Editing an antibody Fv against a bacterial acyl carrier protein

The target is a bacterial acyl carrier protein, a small helical protein of the kind that ferries growing acyl chains between enzymes.

Target sequence: MMEGQEMREKLLETAKQILKVNSIDLYKNRHDISEWDSLAHIQLVASIEEEFNLSIPFEEVANINCLADFLKYLEE

Starting Fv: VH: QVQLQQSGGGLVQPGGSMKIFCAASGFTFSEYLMDWVRQSPEKGLEWVAEIYKESLNSETYYAESVKGRFTITRDDSKSRMSLQMNSLRAEDTGIYYCSGIKGVLDYWGQGTTVTVSS VL: DIQLTQTPLSLPVSLGDQASISCRSSQSLRYKNGSNFLHWYLQKPGQSPKLLIYKASNRESGVPDRFSGSGSGTDFTLKISSVEAEDLGVYFCSQNLYKRTFGGGTKLEIK

Modelled complex:
Amino acid sequence: MMEGQEMREKLLETAKQILKVNSIDLYKNRHDISEWDSLAHIQLVASIEEEFNLSIPFEEVANINCLADFLKYLEE
Amino acid sequence: QVQLQQSGGGLVQPGGSMKIFCAASGFTFSEYLMDWVRQSPEKGLEWVAEIYKESLNSETYYAESVKGRFTITRDDSKSRMSLQMNSLRAEDTGIYYCSGIKGVLDYWGQGTTVTVSS
Amino acid sequence: DIQLTQTPLSLPVSLGDQASISCRSSQSLRYKNGSNFLHWYLQKPGQSPKLLIYKASNRESGVPDRFSGSGSGTDFTLKISSVEAEDLGVYFCSQNLYKRTFGGGTKLEIK
Repeated sequence: MMEGQEMREKLLETAKQILKVNSIDLYKNRHDISEWDSLAHIQLVASIEEEFNLSIPFEEVANINCLADFLKYLEE
Repeated sequence: QVQLQQSGGGLVQPGGSMKIFCAASGFTFSEYLMDWVRQSPEKGLEWVAEIYKESLNSETYYAESVKGRFTITRDDSKSRMSLQMNSLRAEDTGIYYCSGIKGVLDYWGQGTTVTVSS
Repeated sequence: DIQLTQTPLSLPVSLGDQASISCRSSQSLRYKNGSNFLHWYLQKPGQSPKLLIYKASNRESGVPDRFSGSGSGTDFTLKISSVEAEDLGVYFCSQNLYKRTFGGGTKLEIK
């Protein structure tokens, strides 16, 4: 079972792969990250859903504005 | 066998600078998230900064109270982490602990006292 | 940032007493698999904090079974069934699901 910091690490790993970047800030707004366009957003959400065995409601996808926002969907 | 040995610290005047160190042995340093946590009577234990493992490009994050003044770095070839502290203030006074985290493993150094006083 | 609120701040006891320490989180620390990412540390005088309980209820290696952790979501409790002299010190709860934060501490001391 992953620890909290391992979950943050996995988010960073997945984002680096999907966005094709060498580094990315967990808290930076996606609109300030040019590699994080609309297609990348959908791909990233799908990859994180698979990685963490999650189902993020479609209406909530727009509320994900940085990598750290995914952490709330790991709760509960 | 696992050890985090800290060094540096001491007395410094407000506005001054200081660098403290954390040397690791007994584990694969490059696989660990490393951080600094400080302790004072007024604020208790307070996370200061973290630096991610090498495979995550050693990304760094800082507490708001130290952002812009403190710099965390790591040298994985020497199994060493450091914290450069600039523009020090009285409220930075405390015992600084380094800590290494991987999964449920949680190692702490012995602590280094930093005193910021005129 | 997640705030952790401990009560009481000071807990005077006699040896052999049961002790109970509470930690409340400003956000849920429960994962969907039922795990709770709340940890307990003991800091004995002059020492660094040492991990005591991880993920709310799991004792770290070498920790006596008189220590037990419980709770879920936002409310967590550490209990010591019969306090011994070596248990004295300051207890902290902590979370590392987000940026690492600590409770304010509970000093367990002799009456």

The site runs from the target's N-terminus along its first helix, and takes in the following loop and the C-terminal end. It mixes acidic residues (E3, E6, E9, E13, E75, E76) with basic R8 and K16 and hydrophobic M7, L12, L71 and L74. Binder residues are marked HC or LC, for heavy or light chain, and numbered sequentially along each; unmarked residues belong to the target.

All structures and effects on binding here are computed, and none has been tested experimentally. Each candidate is built on the current lead, initially the starting Fv.

After LC N33R, the binder is predicted to lose affinity relative to the current lead. The asparagine, in CDR-L1, only grazes target M1. The arginine variant has no reliable pose, so the contacts cannot explain the loss.

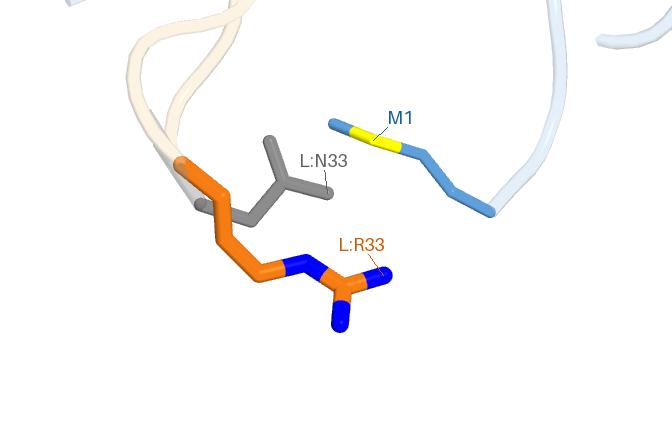
LC N33R near target M1, with the old side chain gray, the new one orange and target residues blue. These views use one predicted model apiece and draw its polar contacts as dashes; the text counts only contacts that most of the models share.

Predicted affinity after LC Y31M/L97S stands below that of the current lead. LC Y31 lies against target M7 and L74, and LC L97 in CDR-L3 against G4. The variant cannot be placed with confidence. Losing an aromatic ring and a leucine plausibly weakens the packing, though either edit could be responsible.

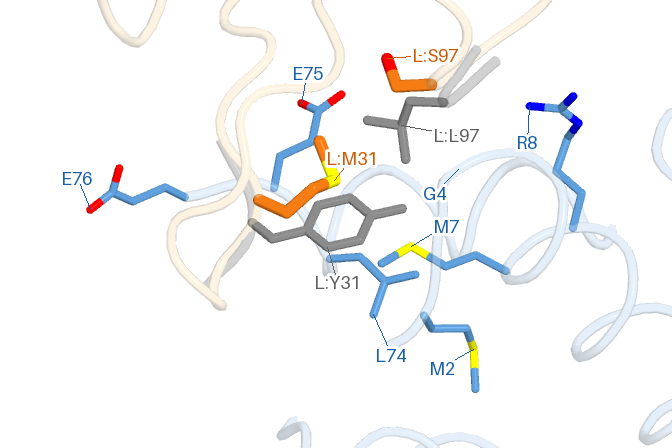
LC Y31M/L97S with target G4, M7, R8 and L74.

Carrying HC S55A/G103R and LC N96Y, the Fv is probably a weaker binder than the current lead. HC S55 makes a backbone hydrogen bond to target K16, HC G103 does likewise to E6, and LC N96 hydrogen-bonds to Q5 and R8. With no dependable new pose, the loss cannot be assigned among these edits.

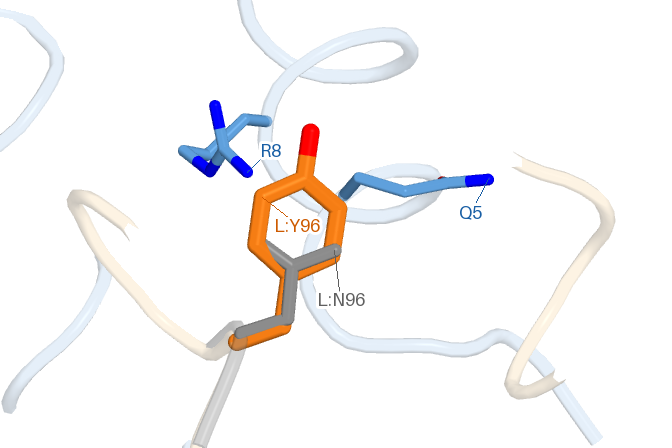
LC N96Y laid onto the earlier design's pose, beside target Q5 and R8.

For HC G103K with LC Y31N, the computed binding outlook is likely negative. Lysine adds bulk where the CDR-H3 backbone meets target E6, while asparagine removes the ring lying on M7 and L74. Either could hurt, but the new pose is too uncertain to tell.

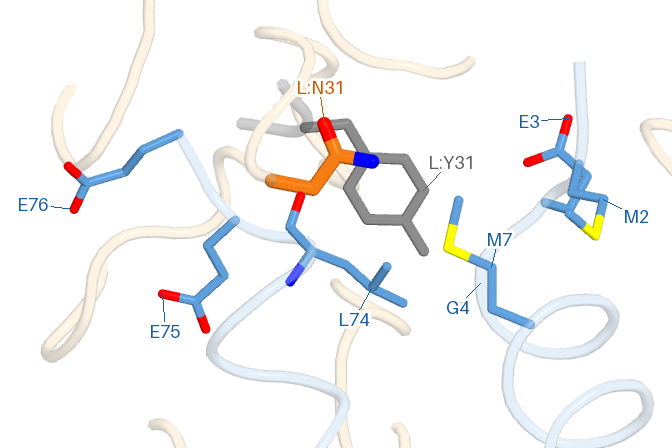
LC Y31N laid onto the earlier design's pose, near target M7 and L74.

Variant LC R30S, modeled against the target, shows a gain in affinity and becomes the current lead. The arginine packs against target E76 and shares a backbone hydrogen bond with it, whereas serine only brushes L74, E75 and E76. These contacts do not explain the gain. The arginine has no salt bridge to lose, however, which may make it dispensable.

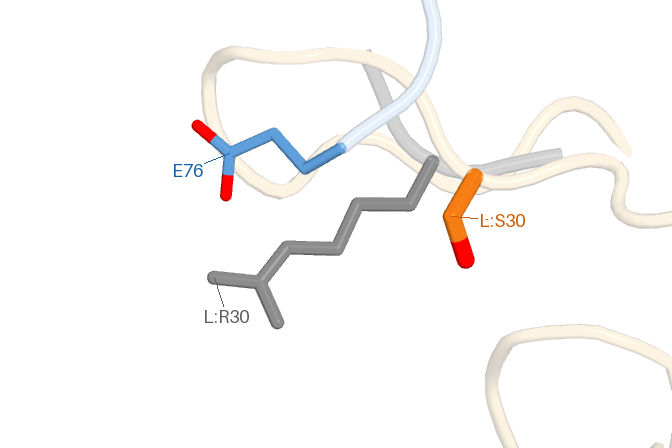
LC R30S beside target E76.

After HC Y52M/L56F/V104I, the binder is expected to show a large loss in affinity. In CDR-H2, HC Y52 hydrogen-bonds to target R8 and covers E9 and L12, while HC L56 fits against E9, L12 and E13. HC V104 rests on E3. No credible pose emerges. Methionine cannot replace the tyrosine hydroxyl, and the larger hydrophobic residues may crowd the fit.

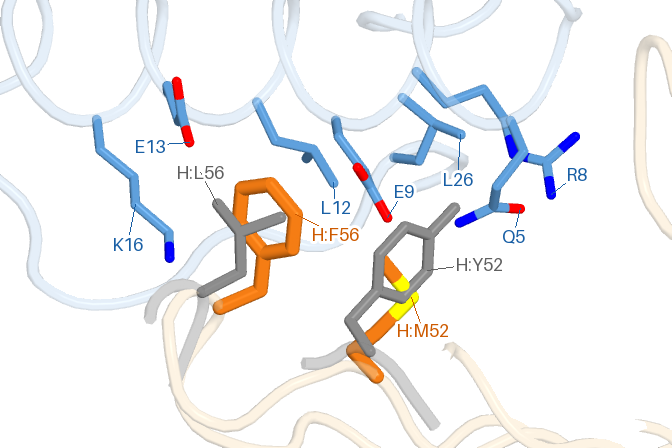
HC Y52M/L56F with target R8, E9, L12 and E13.

Computed affinity after LC N33R, now on the LC S30 background, stands below that of the current lead. The asparagine's faint touch on target M1 gives way to an arginine with no stable partner. Elsewhere, HC E59 loses its hydrogen bond to S23, and LC N96 and LC Y98 lose theirs to R8, suggesting a disturbance beyond the edited loop.

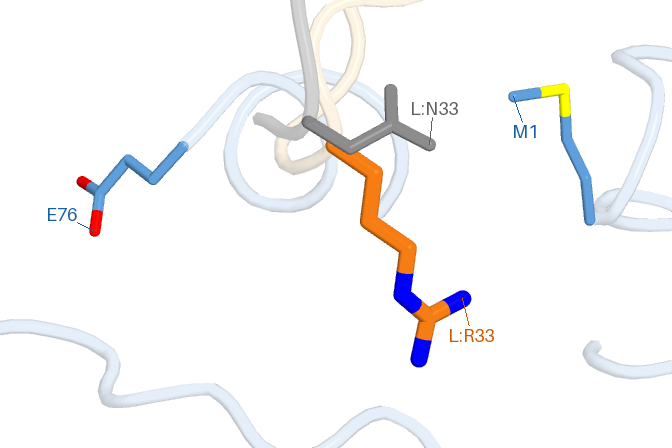
LC N33R near target M1 and E76.

Carrying HC N57D and LC N96Y, the Fv is predicted to be a stronger binder, and it becomes the current lead. HC N57 merely skims target K16, N22 and S23, but aspartate forms a salt bridge with K16. LC Y96 keeps the backbone hydrogen bond to R8 and trades the side-chain one for packing, a natural pairing of ring and arginine.

Nearby, LC Y31 moves from target M7 and L74 to L71 and K72, LC L97 gains contact with L71, and HC E50 loses its salt bridge to R8. Neither edit can take sole credit, but LC N96Y, earlier part of a losing combination, is evidently tolerated here.

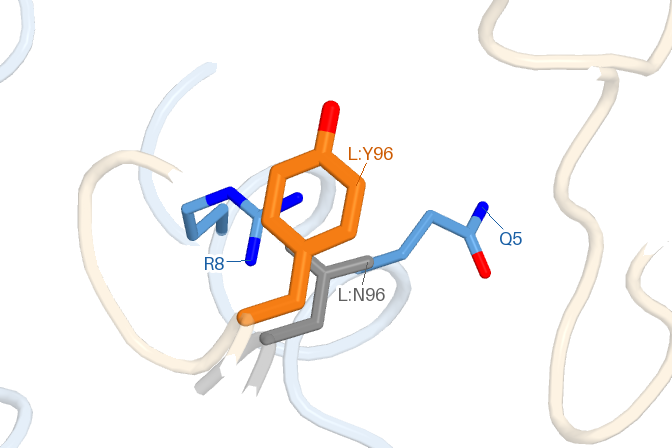
LC N96Y beside target Q5 and R8.

For HC D57N/I101T with LC N33R, the modeled binding outlook is likely positive, and all three edits pass into the current lead. Restoring HC N57 gives up the salt bridge to target K16, and HC T101 packs on Q5 as isoleucine did. LC N33, by now resting on E75 and E76, becomes an arginine with no persistent contact.

The contacts leave this gain unexplained. Threonine may suit the polar glutamine better, but it is never tested alone, and LC N33R by itself has twice been unfavorable.

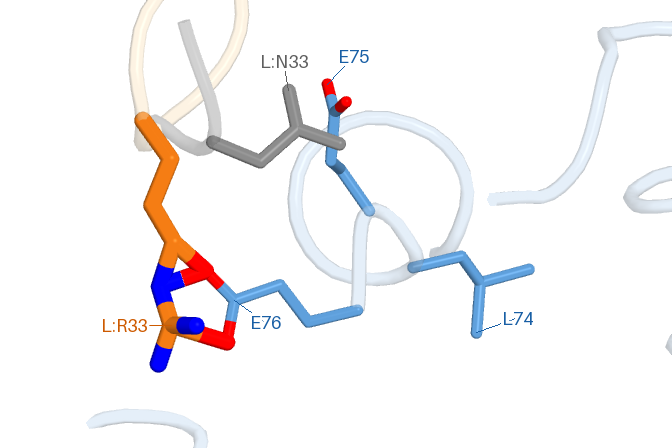
LC N33R near target L74, E75 and E76.

Variant LC Y31G/Y98N, modeled against the target, shows a large loss in affinity. LC Y31 is only just touching target E75 in this lead, and glycine stays marginal, near K72 and E75. LC Y98 packs on L71, whereas asparagine sits on Y27.

The whole pose shifts. LC K32 gains contacts with target E60, K72 and Y73, but LC Y96 and LC L97 lose their packing and backbone bond, respectively, at R8. One or both tyrosines may help hold the light chain in register.

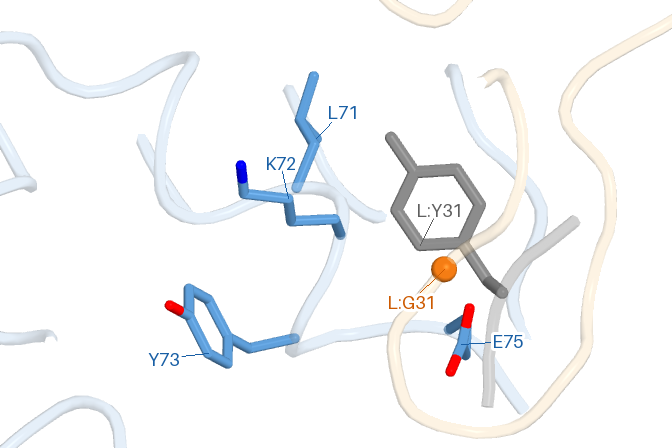
LC Y31G with target L71, K72, Y73 and E75.

After LC K55R, the binder is predicted to gain affinity, and this candidate becomes the current lead. The CDR-L2 lysine packs against target E3 and forms a salt bridge with it. Arginine keeps both interactions and also lies against M1, probably because its longer, flat-ended side chain covers more of the N-terminus.

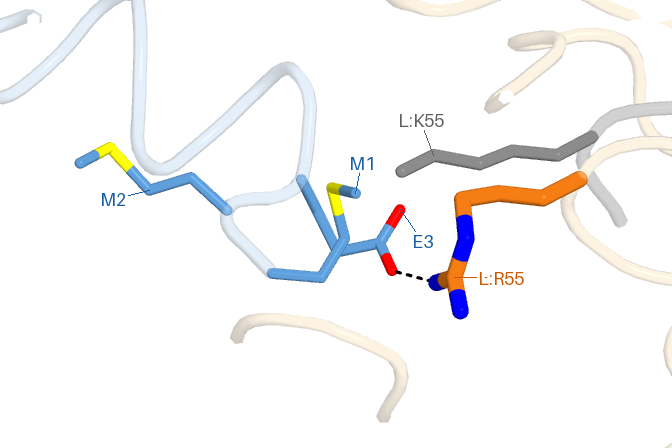
LC K55R with target M1, M2 and E3.

Predicted affinity after HC G103R stands far below that of the current lead. The glycine's backbone here hydrogen-bonds to target Q5. Arginine loses that bond and packs on E6 without forming a salt bridge, and a new contact between LC L97 and L71 does not compensate. Glycine probably lets the backbone approach closely, which also fits the earlier combinations carrying arginine or lysine here.

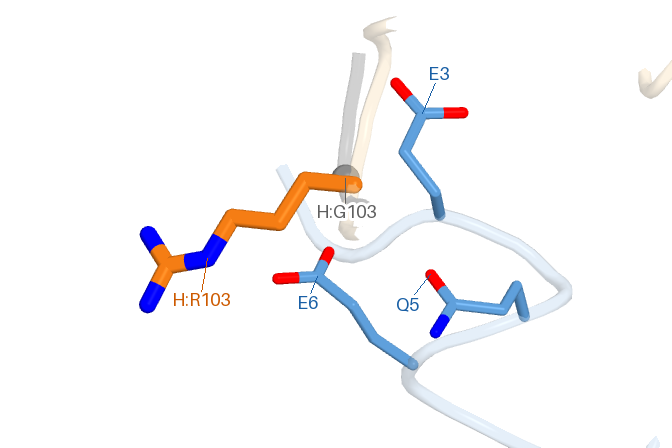
HC G103R with target E3, Q5 and E6.

Carrying LC R55M, the Fv is expected to be a much weaker binder than the current lead. Methionine still packs on target M1 and E3, but the salt bridge to E3 is gone, and HC L56 also loses contact with L12. With the local packing preserved, the missing positive charge is the likeliest cause.

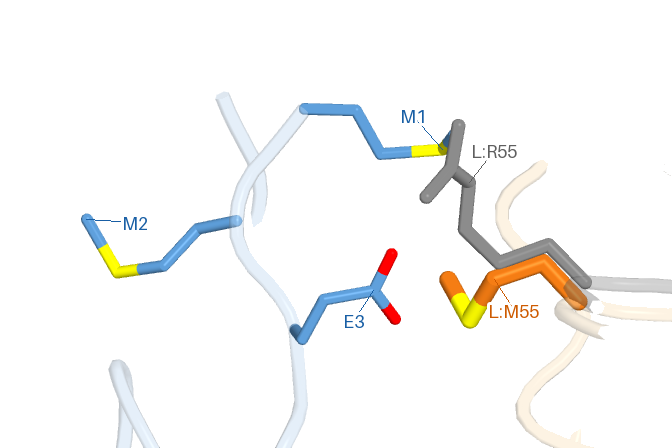
LC R55M with target M1, M2 and E3.

For HC Y52H/L56R with LC K32M, the computed binding outlook is strongly negative. The heavy-chain edits replace the tyrosine bonded to target R8 and the leucine that shares its cover of L12. LC K32 normally packs on L54 and hydrogen-bonds to the backbones of N53 and L74. The variant has no trustworthy pose, though a smaller ring and a new charge seem poorly suited to L12.

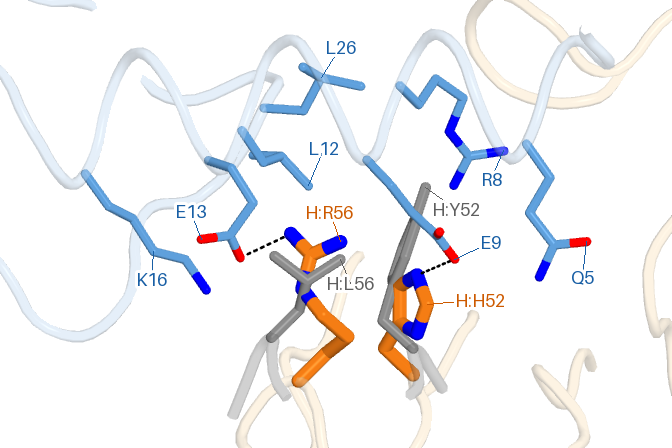
HC Y52H/L56R with target R8, E9, L12 and E13.

Variant HC K53H with LC R55N, modeled against the target, shows a large loss in affinity. HC K53 forms a salt bridge with target E9, as LC R55 does with E3. The new pose is unresolved, but asparagine and a mostly neutral histidine are shorter and unlikely to sustain either pairing.

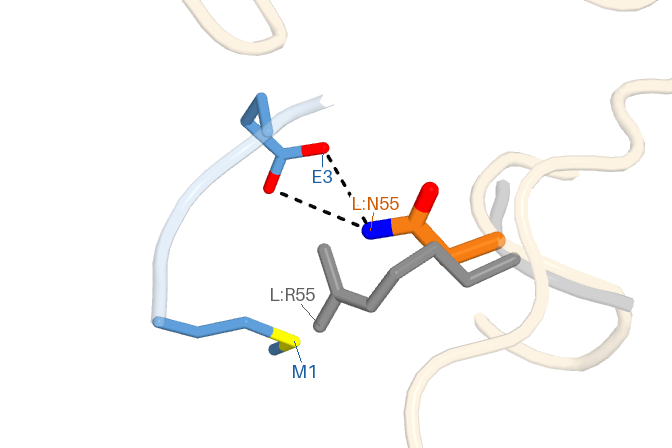
LC R55N beside target M1 and E3.

After HC L33G, the binder is predicted to show a large loss in affinity. This CDR-H1 leucine packs against target Q5, and without it the model finds no convincing pose. Glycine presumably leaves a cavity or loosens the loop.

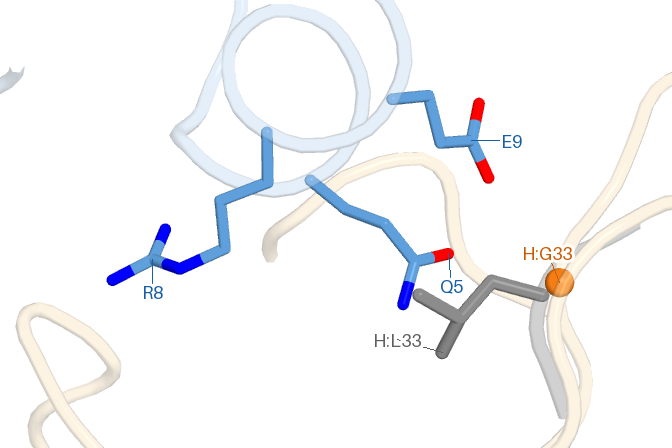
HC L33G with target Q5, R8 and E9.

The best design overall is the candidate that introduces LC K55R, carrying HC I101T and LC R30S/N33R/N96Y/K55R. It has a confidently modeled interface and is predicted to bind far better than the start.

Final Fv: VH: QVQLQQSGGGLVQPGGSMKIFCAASGFTFSEYLMDWVRQSPEKGLEWVAEIYKESLNSETYYAESVKGRFTITRDDSKSRMSLQMNSLRAEDTGIYYCSGTKGVLDYWGQGTTVTVSS VL: DIQLTQTPLSLPVSLGDQASISCRSSQSLSYKRGSNFLHWYLQKPGQSPKLLIYRASNRESGVPDRFSGSGSGTDFTLKISSVEAEDLGVYFCSQYLYKRTFGGGTKLEIK

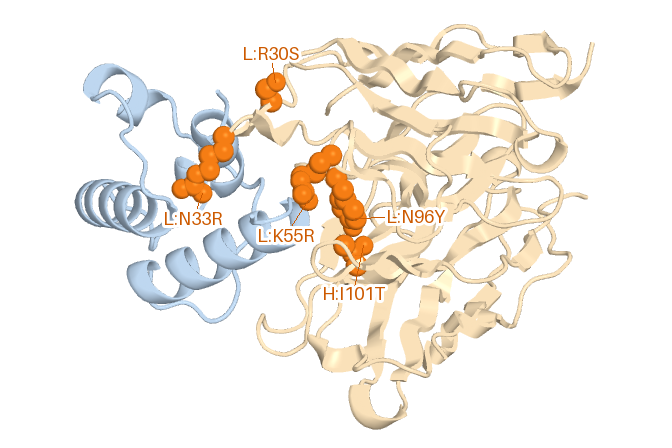
The final complex, with the target pale blue, the binder pale orange and side chains that differ from the start as orange spheres.

The predictions favor a binder that grips the target's N-terminus and first helix. Single edits give the clearest guidance: a positive charge at LC 55 facing target E3, preferably arginine; a leucine at HC 33 against Q5; glycine at HC 103; and serine over arginine at LC 30.

With less certainty, since the evidence comes from combined edits, they favor HC Y52 and LC Y96 around target R8, HC L56 over L12, HC K53 opposite E9, and LC Y31 and LC Y98 against M7, L74 and L71. HC E59 and HC Y61, never edited, secure K16 and the following loop in the final model.

The changes to avoid are neutralizing the partner of target E3, stripping out packing side chains, and adding bulk where CDR-H3 meets the helix. For all this surface's acidity, a positive charge seems to help reliably only where it finds a definite partner.